Client: I have a nanobody design against a DUF952 domain-containing protein from Algimonas, possibly just one domain of it. How does it sit?

Target: MSEITPTATTVYKILTPDEWDKVCGEGETRGSPLDRADGFIHFSTPAQLSDTLSKHFTGAGPLVLAEIPLSQLSEQDVRWEAARQGDLFPHLYGILRRDSISQHWPLHADDRGVYVLPETMSQT

Starting nanobody: QVQLVESGGGLVRTGGSLRLSCAASGSISGGFRAKWYRQAPGLQREWIATIGIEGAVKYASSVEGRFTGSRENEETVYLYLNNLEPEDTAVYYCEVADFFTGEKYWGQGTQVTVSS

Consultant: The structures and all effects on binding are computational calls, based on a prediction of the interface rather than on measurement. Numbering is sequential along each chain, without an antibody scheme.

In CDR1, the Gly30 backbone hydrogen-bonds to target His56, and Arg33 forms a salt bridge with target Asp38. In CDR2, Ile53 rests on the target's Leu34, His42 and His56, while Glu54 lies against its His42, Phe89 and His91, hydrogen-bonding to the last. Lys58 pairs with target Glu81 and hydrogen-bonds to target Tyr93. From CDR3, Phe99 and Phe100 together cover the target's Leu34, His56, Phe57 and Ala60. Framework Arg71 sits near a like charge, target Arg84.

Client: What does mutating the nanobody's glycine 55 to proline do?

Consultant: It is predicted to weaken binding. Gly55 only grazes target Ala83 and Arg84, and the variant has no reliable placement. Proline may restrict a backbone shape that CDR2 needs.

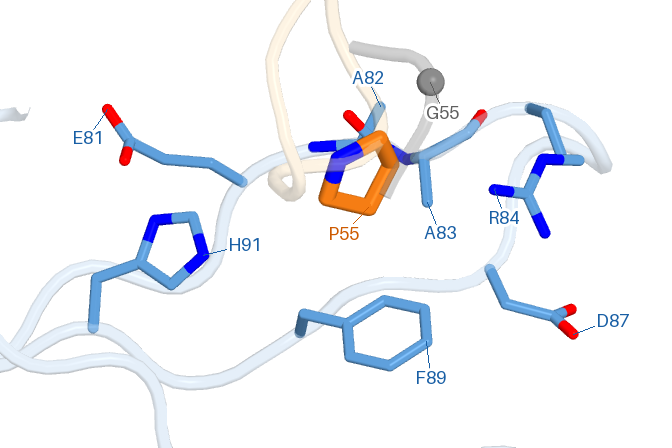
Glycine 55 to proline, overlaid on the earlier pose near target Ala83 and Arg84, with the old residue gray, the new one orange and the target blue. Only one of the repeated predictions is pictured each time, with dashes for its possible hydrogen bonds; the discussion ignores those that don't recur across predictions.

Client: And isoleucine 53 to tyrosine with phenylalanine 99 to arginine?

Consultant: The pair ranks worse, and its pose is uncertain. Both original residues lie on target Leu34 and His56, where extra bulk or a charge could fit poorly. I cannot separate their effects.

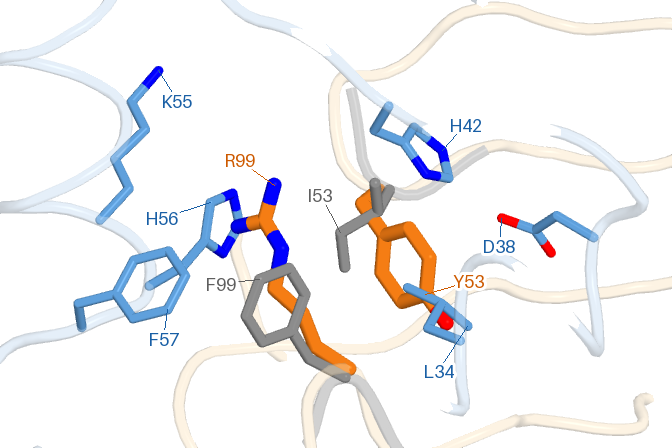
Isoleucine 53 to tyrosine and phenylalanine 99 to arginine, overlaid on the earlier pose near target Leu34, His42, His56 and Phe57.

Client: What about glutamate 54 to alanine plus lysine 58 to glycine?

Consultant: This is expected to reduce affinity. No dependable pose emerges, and the side chains that bonded to target His91, Glu81 and Tyr93 are gone. Either loss could be responsible.

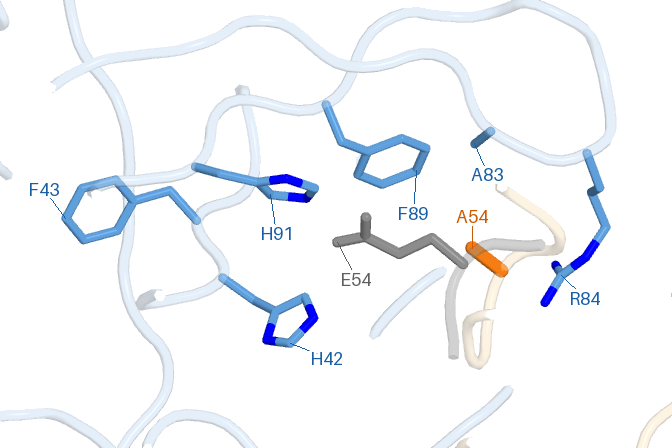
Glutamate 54 to alanine, overlaid on the earlier pose near target His42, Phe89 and His91.

Client: How does alanine 56 to leucine fare?

Consultant: The modelled interaction gets stronger. Alanine hardly reaches the target strand, whereas leucine settles against its Glu81, Ala82 and Ala83, probably burying more nonpolar surface. This becomes the parent sequence, on which the next mutation is made.

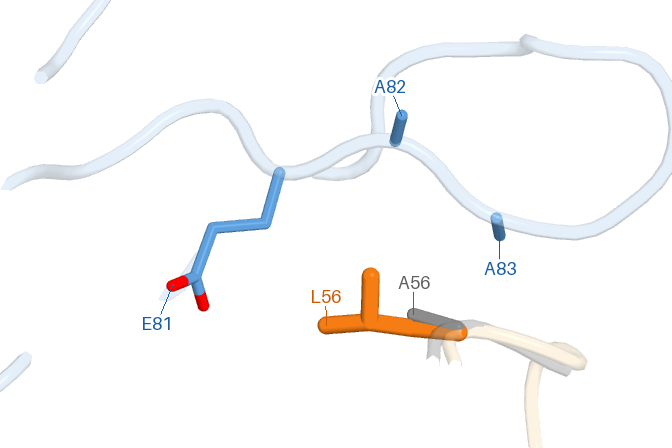
Alanine 56 to leucine beside target Glu81, Ala82 and Ala83.

Client: Threonine 101 to tryptophan?

Consultant: It ranks far worse. Thr101 just brushes target Pro33, and the variant cannot be placed with confidence. The large indole may crowd the interface or disturb CDR3.

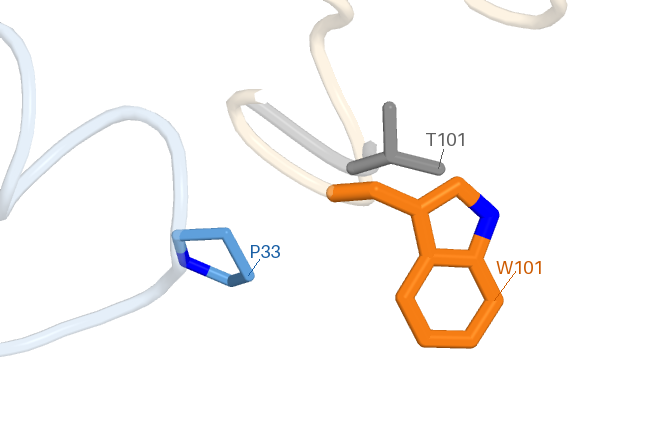
Threonine 101 to tryptophan near target Pro33.

Client: Suppose we combine glycine 30 to lysine and phenylalanine 99 to leucine.

Consultant: That is predicted to impair binding, and the pose is unclear. Lysine might disturb the backbone hydrogen bond to target His56, while leucine offers target Phe57 no aromatic partner. This round cannot tell those explanations apart.

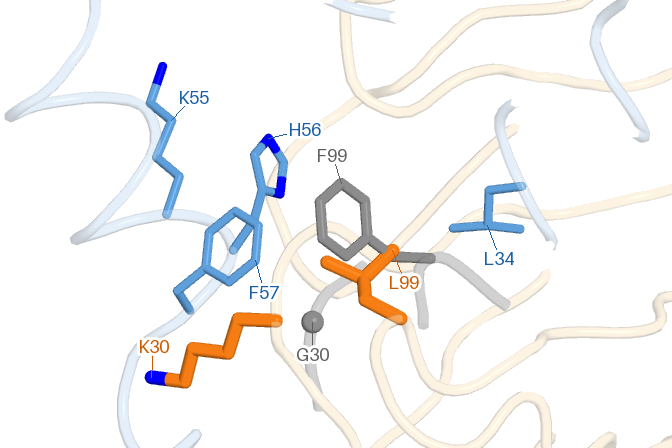
Glycine 30 to lysine and phenylalanine 99 to leucine near target Leu34, Lys55, His56 and Phe57.

Client: And leucine 56 to arginine with phenylalanine 99 to leucine?

Consultant: The modelled interaction gets much weaker, with no trustworthy pose. Arginine puts a charge where leucine lay along target Glu81 to Ala83, but the accompanying mutation obscures its effect.

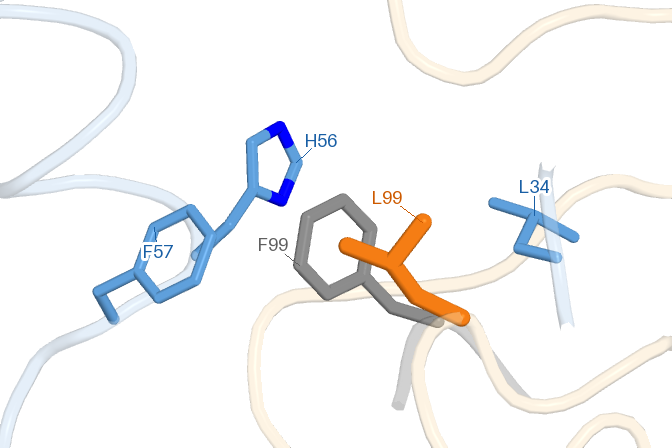
Phenylalanine 99 to leucine, overlaid on the earlier pose near target Leu34, His56 and Phe57.

Client: Then what does phenylalanine 99 to leucine do alone?

Consultant: It is expected to reduce affinity sharply. The placement is again uncertain, but hydrophobicity alone seems insufficient against target Leu34, His56 and Phe57, which likely suit a flat ring. This mutation could account for the previous two results without any harm from Lys30 or Arg56.

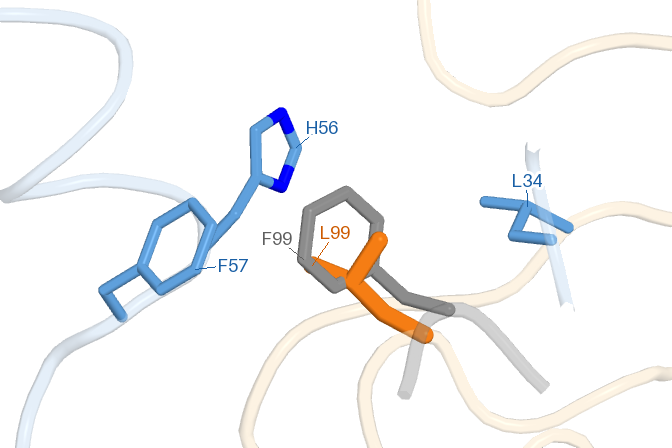
Phenylalanine 99 to leucine beside target Leu34, His56 and Phe57.

Client: What happens with glycine 102 to alanine?

Consultant: It is predicted to strengthen binding greatly. Glycine skims target Pro33 and Leu34, while alanine makes firm contact with Pro33. Nanobody Glu74 also comes to rest on target Lys55. The methyl group may fill a small gap and steady CDR3. Ala102 joins Leu56 in the parent sequence.

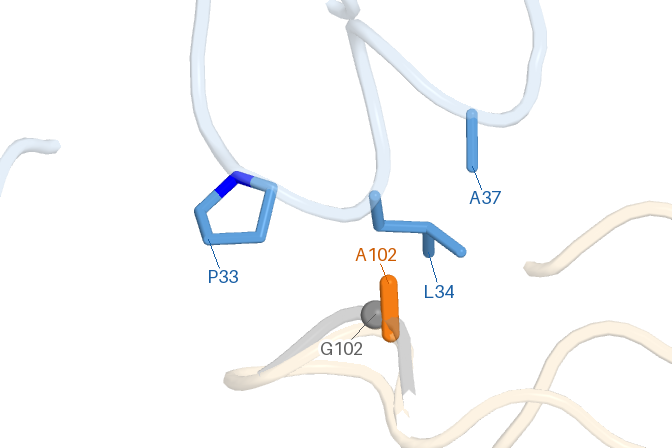
Glycine 102 to alanine beside target Pro33, Leu34 and Ala37.

Client: And alanine 102 to threonine?

Consultant: That ranks far worse, and the pose becomes unreliable. A branched, polar side chain may sit badly against target Pro33, or distort the loop.

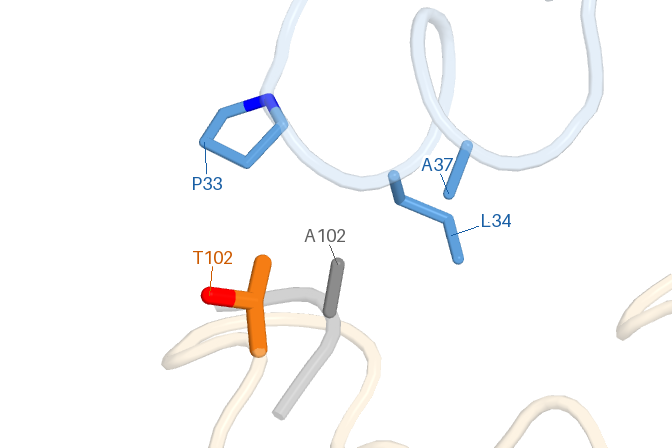
Alanine 102 to threonine near target Pro33, Leu34 and Ala37.

Client: How about isoleucine 53 to glutamine?

Consultant: Predicted binding is much weaker. In the parent sequence, Ile53 leans on target His42 and His56, and the variant finds no convincing pose. Those rings seem to prefer a compact nonpolar neighbor to a flexible amide.

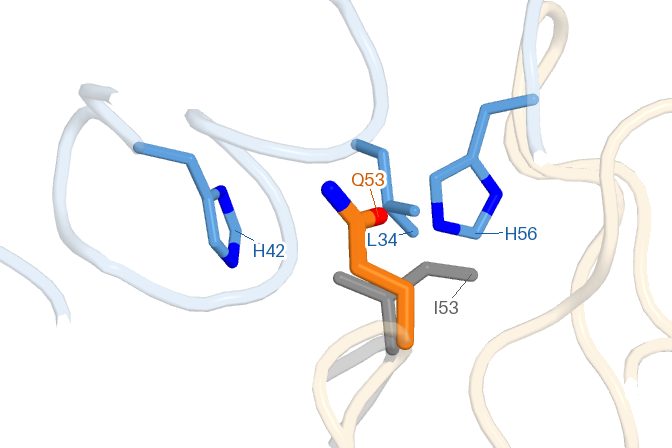
Isoleucine 53 to glutamine near target Leu34, His42 and His56.

Client: Phenylalanine 100 to valine?

Consultant: This is predicted to impair binding severely, leaving the pose in doubt. Phe100 covers target Phe57 and Ala60, and valine is probably too short to replace it.

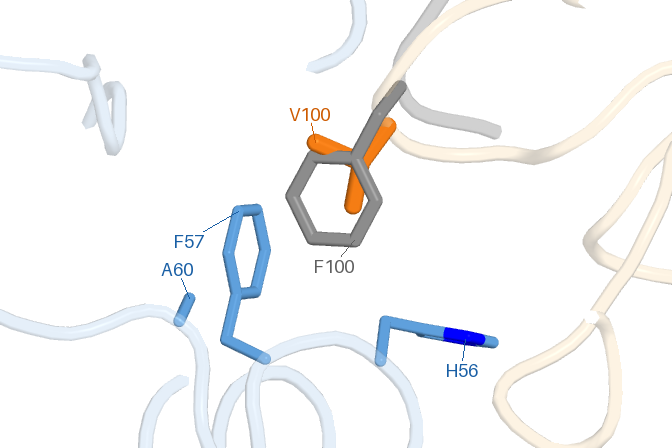
Phenylalanine 100 to valine near target His56, Phe57 and Ala60.

Client: What of glycine 55 to alanine together with alanine 102 to phenylalanine?

Consultant: The combination ranks far worse and has no settled pose. Alanine could strain CDR2 near target Ala83 and Arg84, or phenylalanine could crowd target Pro33. Neither is isolated here.

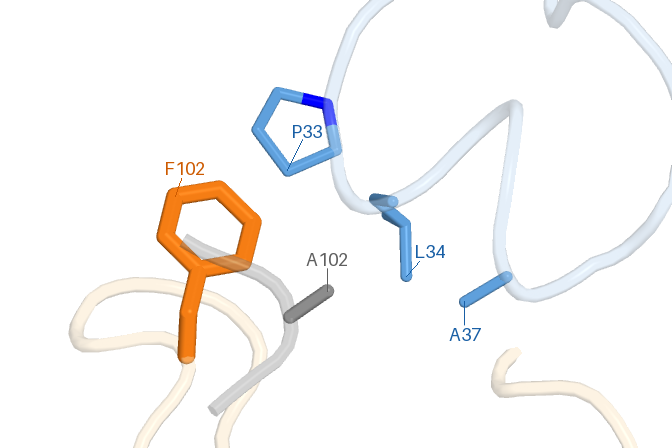
Alanine 102 to phenylalanine near target Pro33, Leu34 and Ala37.

Client: And glycine 52 to tyrosine with leucine 56 to methionine?

Consultant: Together they are expected to enhance affinity greatly. Gly52 has no lasting target contact, but tyrosine lies against target Asp38 and Phe40. Where Leu56 touches target Glu81 and Ala82, the flexible methionine reaches Phe40, Glu81, Ala83 and His91.

Elsewhere, nanobody Glu54 gains a hydrogen bond to target His42 and Arg71 meets target Arg84, although Lys58 approaches the like-charged target Arg79. Enclosing Phe40 plausibly helps, but the credit belongs to the pair. Both enter the parent sequence.

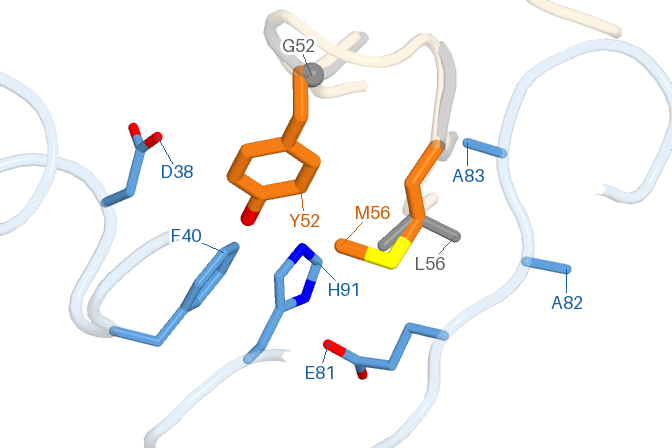
Glycine 52 to tyrosine and leucine 56 to methionine among target Asp38, Phe40, Glu81, Ala83 and His91.

Client: What does glutamate 54 to isoleucine do?

Consultant: The modelled interaction becomes far weaker. Isoleucine keeps the backbone hydrogen bond to target Arg84 and touches target Ala83 and Phe89, but loses the hydrogen bonds to His42 and His91. Nanobody Met56 also leaves Ala83, while Ile53 gains contact with His42. Nonpolar packing apparently cannot replace a carboxylate that satisfies both histidines.

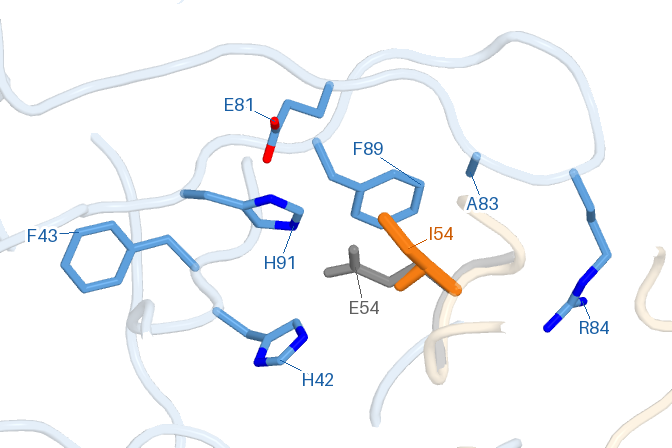
Glutamate 54 to isoleucine among target His42, Ala83, Arg84, Phe89 and His91.

Client: Tyrosine 52 to threonine plus alanine 102 to phenylalanine?

Consultant: They rank far worse. Thr52 gives up target Phe40 and scarcely reaches target Asp38 and His42. Phe102 adds target Ala37 to its contacts with Pro33 and Leu34, yet nanobody Lys58 loses its hydrogen bond to target Tyr93, and Arg71 leaves target Arg84. Losing the tyrosine ring is a plausible cause, though Phe102 could also shift the fit.

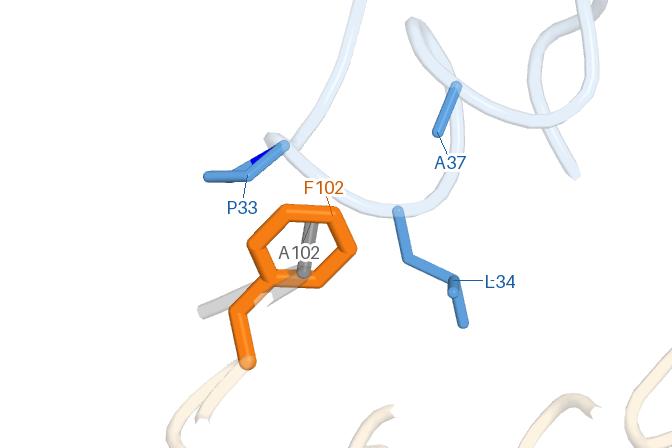
Alanine 102 to phenylalanine beside target Pro33, Leu34 and Ala37.

Client: And alanine 102 back to glycine?

Consultant: This is predicted to weaken binding. Contact with target Pro33 and Leu34 fades, even though nanobody Met56 gains target Ala82 and Lys58 forms a salt bridge with target Glu81. The methyl group thus appears useful in this background too.

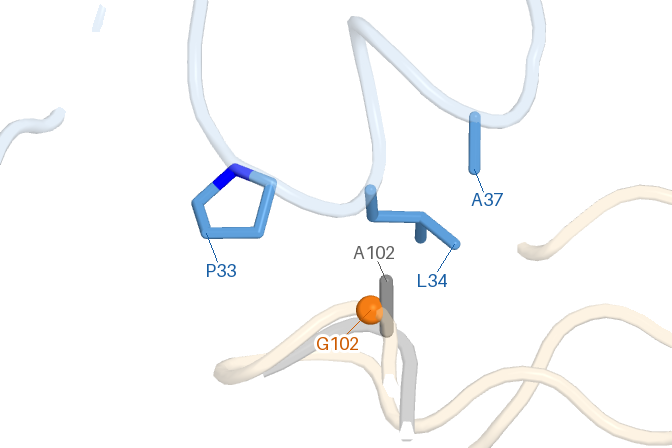
Alanine 102 to glycine beside target Pro33, Leu34 and Ala37.

Client: Which design comes out best overall?

Consultant: The one carrying glycine 52 to tyrosine, alanine 56 to methionine and glycine 102 to alanine. It ranks far better than the start, and its interface is predicted with confidence.

Final nanobody: QVQLVESGGGLVRTGGSLRLSCAASGSISGGFRAKWYRQAPGLQREWIATIYIEGMVKYASSVEGRFTGSRENEETVYLYLNNLEPEDTAVYYCEVADFFTAEKYWGQGTQVTVSS

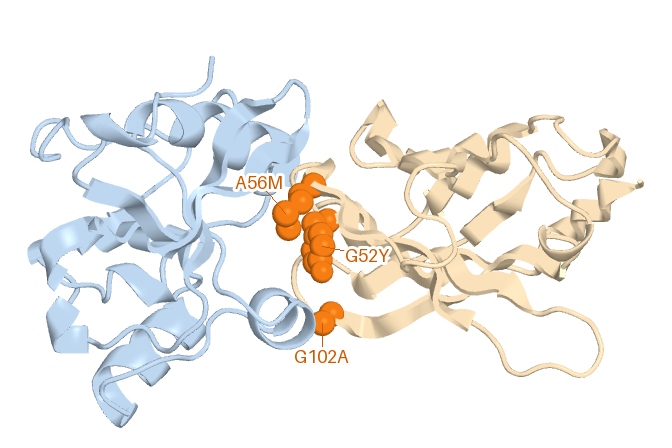
The final complex, with the target pale blue, the nanobody pale orange and the side chains that differ from the start as orange spheres.

Client: So what does this target want from a binder?

Consultant: The predictions favor aromatic rings at nanobody positions 99 and 100, over target His56, Phe57 and Ala60, and a small alanine at 102 against target Pro33 and Leu34. In CDR2, they favor nonpolar Ile53 beside target His56, and Glu54 hydrogen-bonding to target His42 and His91. Tyr52 and a long hydrophobic Met56 are favored as a pair around target Phe40. Gly30, Arg33 and Lys58 supply polar contacts to the target's His56, Asp38 and Tyr93, though none is mutated alone.

The predictions argue against trading either phenylalanine for a smaller aliphatic residue, making position 53 polar or making 54 hydrophobic. They also disfavor proline at 55, tryptophan at 101, and threonine or glycine at 102.